Nanobody designs against a DUF4440 domain-containing protein from Actinomycetes

Target sequence: MSTTEQQNTATDGPPAVQAIARITEAWANNDASAFASVFTEDATMILPGVYVKGREAIAEFMSKGYAGPYRGTRVTGTPVDVRVIGDDLTIVVTEGGVLMPGETEPDVSRRIKATWVVVRRGKSDWQLAAYHNAPAEQSA

Starting nanobody, numbered sequentially along the chain: EVQLVESGGGLVQAGGSLRLSCVASGIIIRNAFLAWYRQPPGNERDWVATIGDDYTNYADSVKGRFTVSRDNAKNTLYLQMNSLEPEDTATYYCWDHPYYIWGQGTLVTVSS

Co-folded model of the target and the binder:
Amino acid sequence: MSTTEQQNTATDGPPAVQAIARITEAWANNDASAFASVFTEDATMILPGVYVKGREAIAEFMSKGYAGPYRGTRVTGTPVDVRVIGDDLTIVVTEGGVLMPGETEPDVSRRIKATWVVVRRGKSDWQLAAYHNAPAEQSA
Amino acid sequence: EVQLVESGGGLVQAGGSLRLSCVASGIIIRNAFLAWYRQPPGNERDWVATIGDDYTNYADSVKGRFTVSRDNAKNTLYLQMNSLEPEDTATYYCWDHPYYIWGQGTLVTVSS
């Protein structure tokens, strides 16, 4: 059975970057529980005008998004900066955004930059302690 | 700055129709990801409809009765509401991604 292609992409890059891949996969499935499982129990997620604290609250917030405006969408996030702070902490900056059905790149008007604070909680267990995004373009 | 200004709300009898407008400034709506929400009295905001480039989607409660559209020349988002029911009574808001800006809202009251 030929399913090895997805396994190769899942192991590419530093462990902190792999946390980003788990988020994009969860979003592609519109799976709020899977999305939230990437975060630490006490993690924060900040979007413009939005502050959510805790894995459980993140799952609830995303569940509403996937039942609403984000239904059927995907996301992309391309690392543009990776800073290894030590054995247990990596900060990643991505550029990306929400993808409408059929898109491979977000329109420039929908692009965001995001900071991901990724921490190691076990030997191979990297989780997102904080996420913060903002529009990539400043409004006029 | 990005601003969204809703208008067109009012009092209407059940079975009637209204068209809401949301005028945007500071963004070009042509490729924007925009939505309508509504907040019934004493309740949380509920998602109503979304419009993207070639994409629209609706909450089950309004599908077939409401239509979202936009006029790129006027930088304006519309919500056409037909066959209104008392349960559609709410303050209606437009919303955008990725700025997460809300308008001030426009009140729709549907009387029985």
């Amino acid at each position: 059975m030929s399913t090895t292609e997805q396994q190769n992409t899942a192991t590419d890059g530093p462990p902190a970057v792999q946390a980003i891949a788990r988020i994009t996969e969860a979003w592609a499935n519109n799976d709020a529980s899977a999305f939230a499982s990437v975060f630490t129990e006490d993690a924060t997620m900040i979007l413009p005008g939005v502050y959510v604290k805790g894995r459980e609250a993140i799952a609830e917030f995303m569940s509403k998004g996937y039942a609403g405006p984000y239904r059927g969408t995907r996301v992309t996030g391309t690392p543009v900066d990776v800073r290894v702070i030590g054995d247990d902490l990596t900060i990643v900056v991505t550029e990306g955004g929400v993808l409408m059905p059929g898109e491979t790149e977000p329109d420039v008007s929908r692009r965001i930059k995001a900071t991901w604070v990724v921490v190691r909680r076990g030997k191979s267990d990297w989780q997102l302690a904080a996420y913060h995004n903002a529009p990539a373009e400043q409004s006029a | 700055e990005v601003q969204l200004v809703e208008s067109g709300g009012g009092l209407v009898q059940a079975g009637g129709s209204l068209r809401l407008s949301c005028v945007a400034s500071g963004i070009i709506i042509r490729n924007a990801f925009l939505a309508w929400y509504r907040q019934p009295p004493g309740n949380e905001r509920d998602w109503v409809a979304t419009i993207g480039d070639d994409y629209t989607n609706y909450a089950d409660s309004v599908k077939g009765r409401f239509t979202v559209s936009r006029d790129n020349a006027k930088n304006t988002l519309y919500l056409q509401m037909n066959s209104l029911e008392p349960e559609d009574t709410a303050t209606y808001y437009c919303w955008d991604h990725p700025y997460y800006i809300w308008g001030q809202g426009t009140l729709v009251t549907v009387s029985s």

All structures and changes in binding described here were predicted by computation, and none was measured.

Design 1. Mutating glycine 52 to tryptophan in the binder's CDR2 was expected to reduce affinity. Gly52 had only grazed Met100 in a target loop, and with tryptophan no reliable complex was modelled. The large ring may not have fitted. The starting nanobody remained the running best.

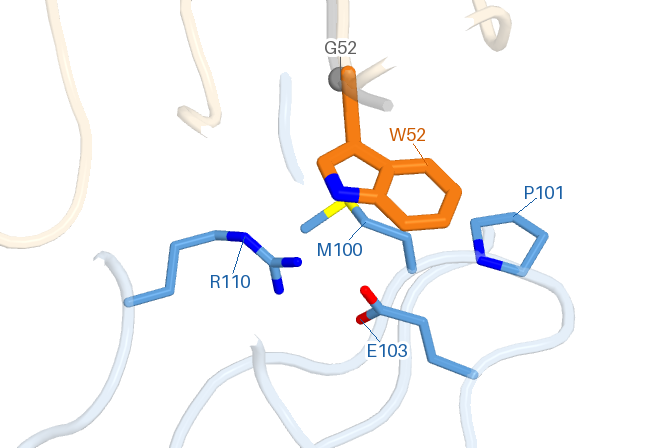
Glycine 52 to tryptophan, with the old side chain in gray, the new one in orange, and target Met100, Pro101, Glu103 and Arg110 in blue. Only one of the repeated predictions is pictured each time, with dashes for its possible hydrogen bonds; only those that persist from model to model count as bonds in the text.

Design 2. Phenylalanine 33 to tyrosine in CDR1, with proline 98 to lysine in CDR3, lowered the expected affinity and was dropped. Binder Phe33 had rested against target Pro69, Tyr70, Met100 and Arg110, and binder Pro98 against target Arg110, Ile112 and Pro135. The mutant could not be placed with confidence. Lysine may have been repelled by Arg110, but the two mutations were not separated.

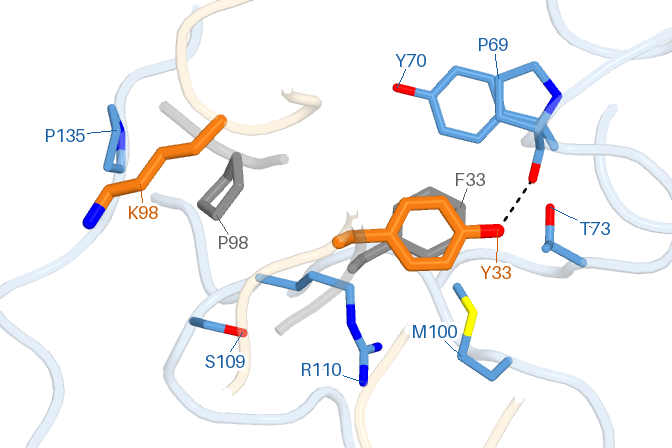
Phenylalanine 33 to tyrosine and proline 98 to lysine, with target Pro69, Tyr70, Met100, Arg110 and Pro135.

Design 3. Tyrosine 99 to asparagine in CDR3 left predicted affinity about the same. The tyrosine had lain against target Pro135 and Ser139 and hydrogen-bonded to the Glu137 backbone, whereas asparagine only brushed target Pro48 and Pro135. Those tyrosine contacts therefore seemed dispensable, though the mutation was not kept.

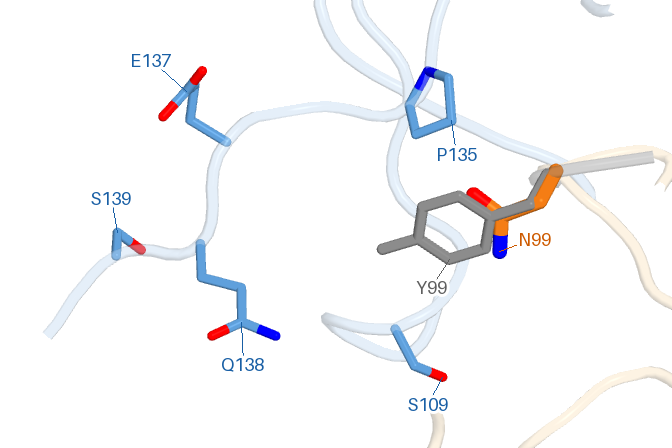
Tyrosine 99 to asparagine, with target Pro135, Glu137 and Ser139.

Design 4. With phenylalanine 33 to isoleucine, little change in affinity was expected, and the running best stood. Isoleucine retained target Met100 and Arg110 but traded Pro69 and Tyr70 for Val98. Binder Trp47 gained contact with target Ala67, while binder Asn57 lost its hydrogen bond to target Arg71 and binder Pro98 lost target Ile112. An aromatic ring appeared unnecessary at position 33.

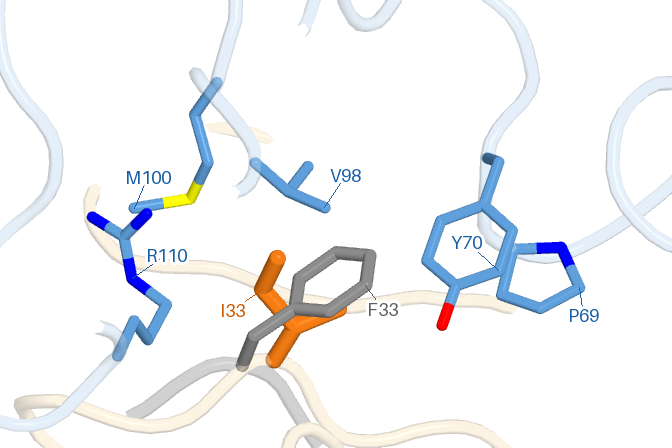
Phenylalanine 33 to isoleucine, with target Pro69, Tyr70, Val98, Met100 and Arg110.

Design 5. Phenylalanine 33 to tyrosine, with tyrosine 100 to methionine in CDR3, was predicted to be neutral, and neither was retained. Binder Tyr33 hydrogen-bonded to the target's Pro69 backbone and still met Met100 and Arg110, but no longer packed against Pro69 or Tyr70. The new methionine preserved contact with target Leu47 and Pro48 but lost the hydrogen bond to Tyr70. Binder Asp53 also ceased to sit near the like-charged target Glu103. Gains and losses may have cancelled.

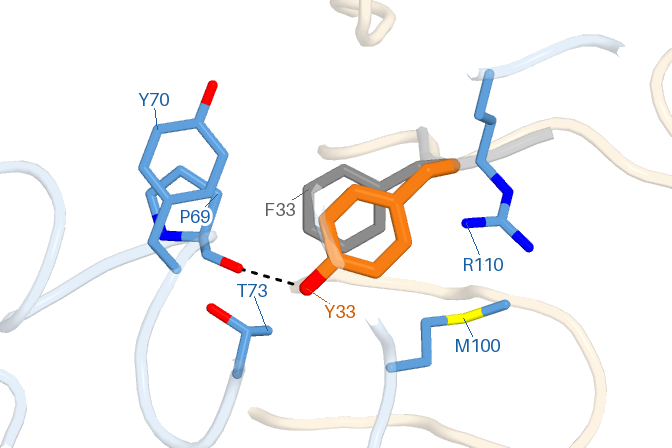
Phenylalanine 33 to tyrosine, with target Pro69, Tyr70, Met100 and Arg110.

Design 6. Tyrosine 58 to tryptophan in CDR2 made no appreciable difference to expected affinity and was set aside. Both residues hydrogen-bonded to target Arg71 through their own backbone, which probably explained why the side chain mattered little.

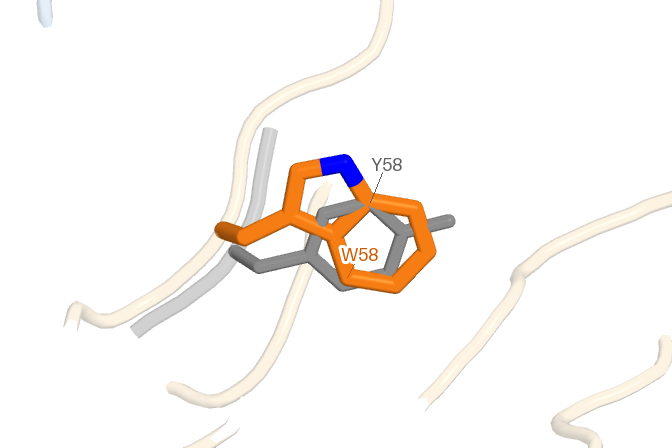
Tyrosine 58 to tryptophan, with no target residue near enough to draw.

Design 7. Asparagine 31 to aspartate in CDR1 and asparagine 57 to tryptophan in CDR2 were together expected to reduce affinity greatly. Binder Asn31 had hydrogen-bonded to target Asp107, and binder Asn57 to target Arg71. No dependable complex emerged, and both mutations were discarded. Repulsion between the two aspartates, tryptophan's bulk at a polar contact, or both could have been responsible.

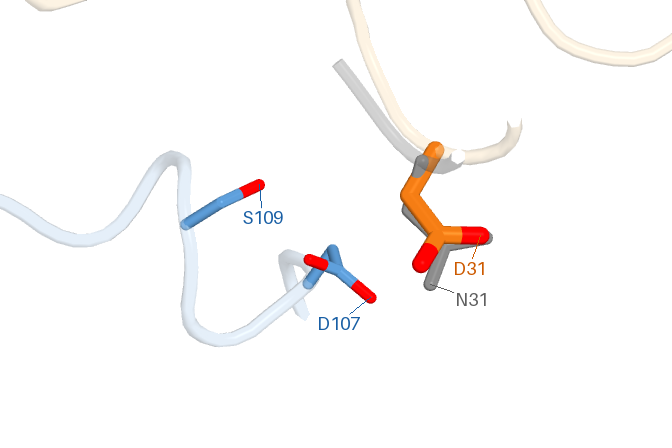
Asparagine 31 to aspartate, with target Asp107 and Ser109.

Design 8. Phenylalanine 33 to tyrosine, with histidine 97 to leucine in CDR3, caused a large fall in predicted affinity and was rejected. Binder His97 had hydrogen-bonded to target Tyr70 and packed against it and Val98. The mutant's binding mode was uncertain. Leucine's side chain cannot form that bond, and Tyr33 had been tolerated in design 5, so leucine was the likelier cause, although it was never tested alone.

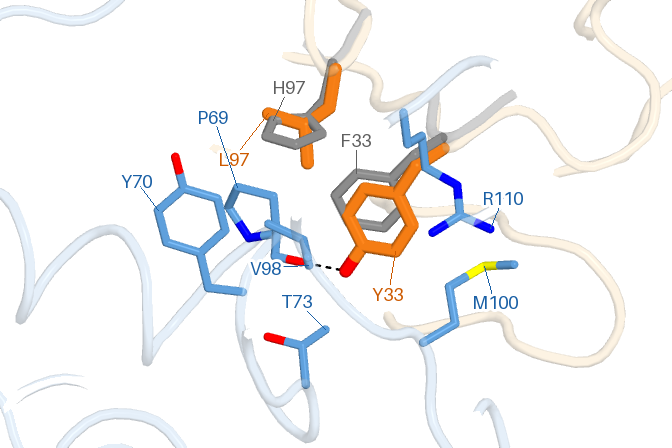
Phenylalanine 33 to tyrosine and histidine 97 to leucine, with target Pro69, Tyr70, Val98 and Met100.

Design 9. Threonine 50 to leucine in CDR2 was expected to reduce affinity sharply, so threonine stayed. It had made only glancing contact with target Pro69, and the leucine design yielded no trustworthy complex. There may have been too little room for a larger side chain beside this target loop.

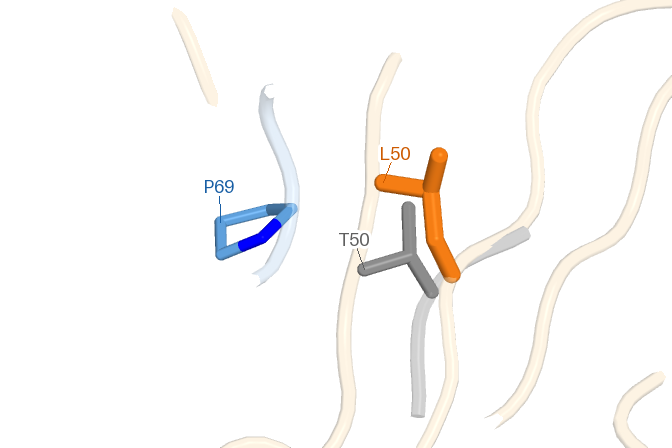
Threonine 50 to leucine, with target Pro69.

Design 10. Mutating glycine 52 to alanine was expected to enhance affinity, and this design became the running best. Alanine packed against target Met100, which glycine had scarcely reached, although binder Asn57 lost its hydrogen bond to target Arg71. A methyl group plausibly filled a gap too small for tryptophan.

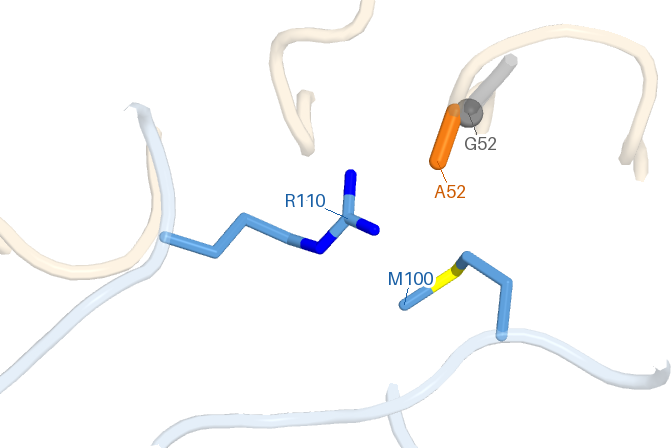
Glycine 52 to alanine, with target Met100 and Arg110.

Design 11. Alanine 32 to threonine in CDR1 reduced expected affinity relative to the new running best and was not kept. A faint contact with target Ser109 became a backbone hydrogen bond, and binder Gly26 gained a backbone-to-backbone bond with target Ala140. These added contacts did not explain the decline.

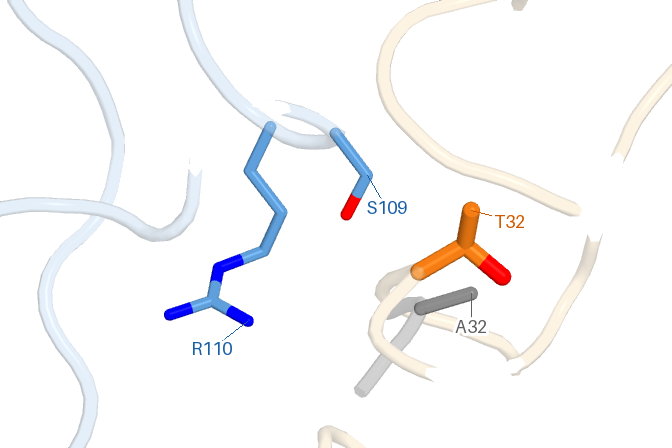
Alanine 32 to threonine, with target Ser109 and Arg110.

Design 12. Alanine 52 to valine left expected affinity essentially level, so alanine remained. Valine reached target Arg110 as well as Met100, but binder Tyr55 lost its hydrogen bond to the target's Arg71 backbone. That loss may have offset the extra packing.

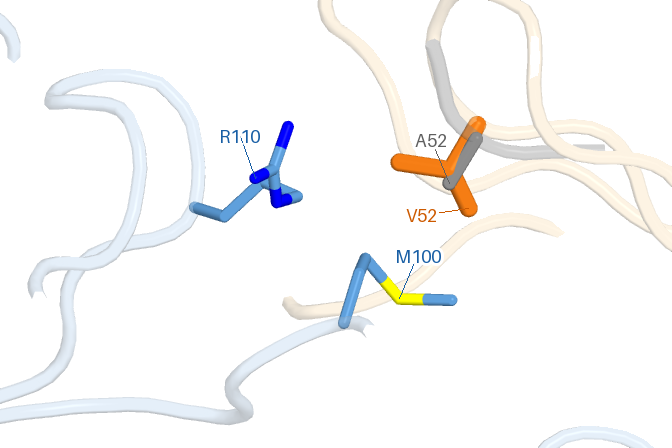
Alanine 52 to valine, with target Met100 and Arg110.

Design 13. Glycine 26 to alanine in CDR1, with asparagine 57 to aspartate, brought no clear change in predicted affinity. Binder position 26 lost its marginal contact with target Ser139 and Ala140, while binder Asp57 formed a salt bridge with target Arg71, which asparagine had only skimmed. The cost of stripping water from the charges may have offset their attraction. Neither mutation was carried forward.

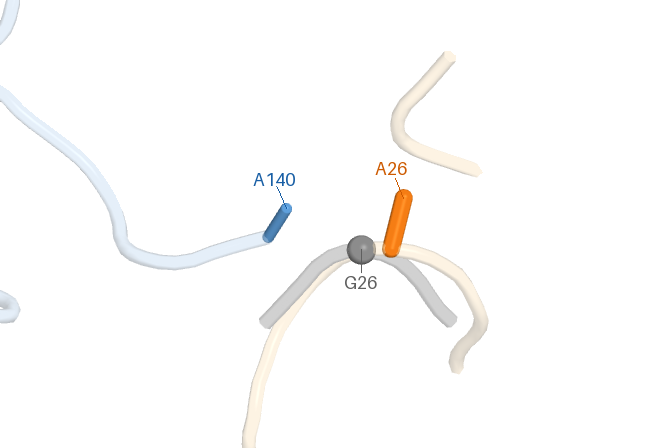
Glycine 26 to alanine, with target Ala140.

Design 14. Proline 98 to leucine was expected to enhance affinity and joined Ala52 in the running best. Leucine lay against Arg110 and Pro135 on the target's strands but gave up Ile112. Binder Phe33 lost contact with target Arg110, and binder Tyr99 lost its bond to the target's Glu137 backbone. These losses did not account for the gain, which might have come from a better hydrophobic fit or a backbone freed from proline's constraint.

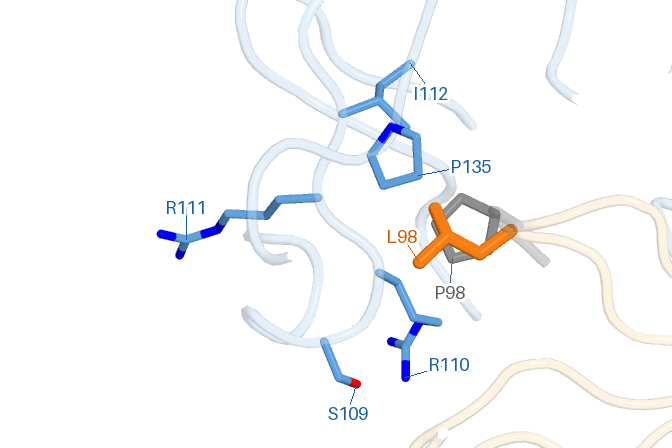
Proline 98 to leucine, with target Arg110, Ile112 and Pro135.

Design 15. Phenylalanine 33 to leucine, with tyrosine 100 to glycine, raised the expected affinity, and both entered the running best. Binder Leu33 kept target Tyr70, Val98 and Met100 and exchanged Pro69 for Arg110. Binder Tyr100 had by then settled against target Val50 and Phe61, whereas glycine merely grazed Pro48 and Gly49. Binder Ala32 gained a backbone hydrogen bond to target Ser109, and binder Thr50 packed against target Pro69. The smaller residues may have let the loops seat more closely, but neither could be credited alone.

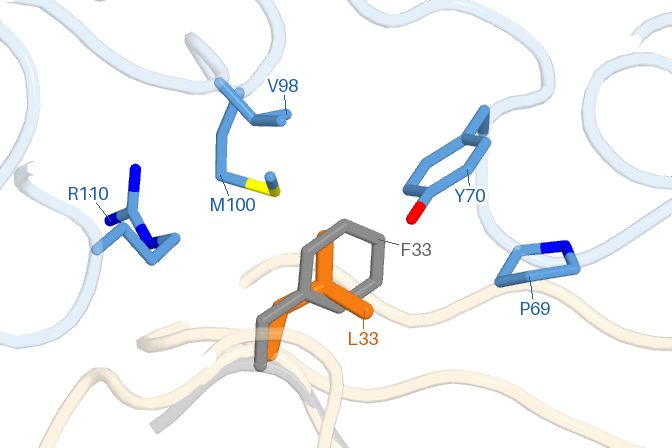
Phenylalanine 33 to leucine, with target Pro69, Tyr70, Val98, Met100 and Arg110.

Design 16. Tyrosine 58 to arginine was expected to leave affinity much as it was, and was not adopted. A light touch on target Arg71 became a hydrogen bond through the binder's backbone. Binder Trp47 gained target Ala67, while binder Trp95 lost target Tyr70. As in design 6, this side chain seemed unimportant.

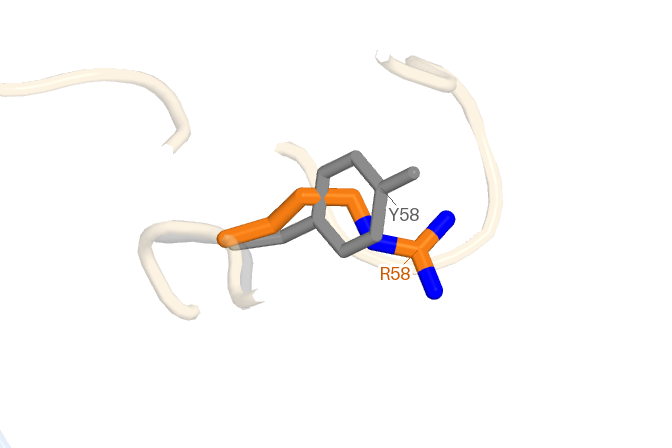
Tyrosine 58 to arginine, with no target residue near enough to draw.

Design 17. Tyrosine 58 to arginine, with glycine 100 to lysine, was expected to reduce affinity, leaving the running best unchanged. Binder Arg58 again made the backbone bond to target Arg71, and lysine pressed against target Leu47 and Pro48, where glycine had made little contact. Since Arg58 alone had been neutral, lysine was the probable cause, perhaps because it brought a charge to a nonpolar patch.

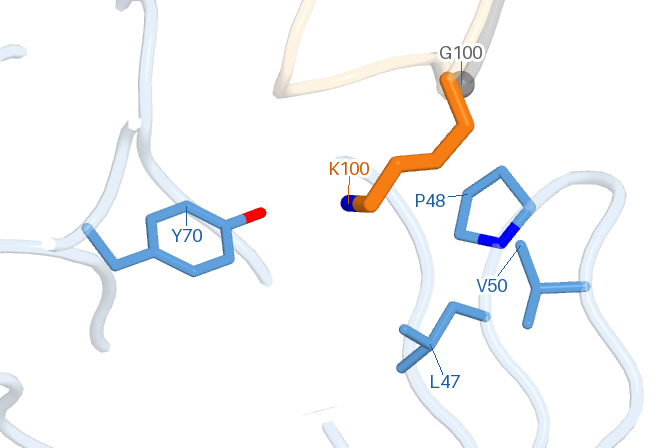
Glycine 100 to lysine, with target Leu47, Pro48, Val50 and Tyr70.

Design 15 was the best overall, carrying Leu33, Ala52, Leu98 and Gly100. Its interface was modelled with confidence, and its expected affinity was far higher than the starting nanobody's.

Final sequence: EVQLVESGGGLVQAGGSLRLSCVASGIIIRNALLAWYRQPPGNERDWVATIADDYTNYADSVKGRFTVSRDNAKNTLYLQMNSLEPEDTATYYCWDHLYGIWGQGTLVTVSS

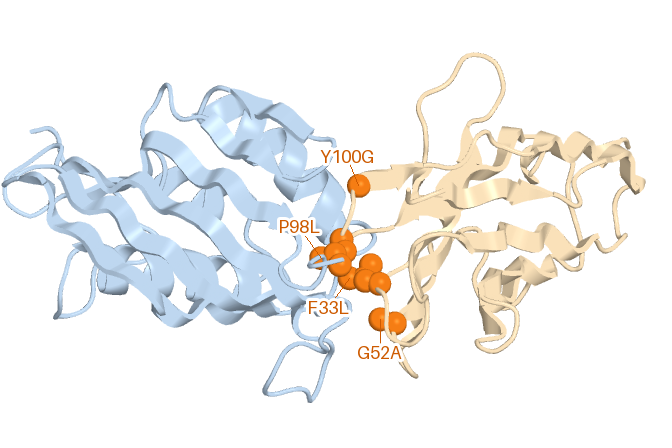
The final complex, with the target in pale blue, the binder in pale orange and the side chains that differ from the start as orange spheres.

The predictions favored a binder that covered the target's Gly68 to Arg71 loop and the surface formed by Val98, Met100, Arg110 and Pro135. Aliphatic side chains suited that surface: alanine or, about equally, valine at binder position 52, leucine at 98, and leucine at 33 when paired with glycine at 100. Around them, binder Tyr37, Trp47, Thr50 and Trp95 enclosed target Pro69. The favored design also kept hydrogen bonds from binder Asn31, Tyr55 and His97 to target Asp107, the Arg71 backbone and Tyr70, respectively. Binder positions 58 and 99 tolerated the replacements tried.

The predictions disfavored tryptophan at binder position 52, leucine at 50, threonine at 32 and lysine at 100. Lysine at 98, leucine at 97, aspartate at 31 and tryptophan at 57 were also suspect, though each was tested only in a pair. Overall, a close fit of modest nonpolar side chains appeared to count for more than an added hydrogen bond or salt bridge.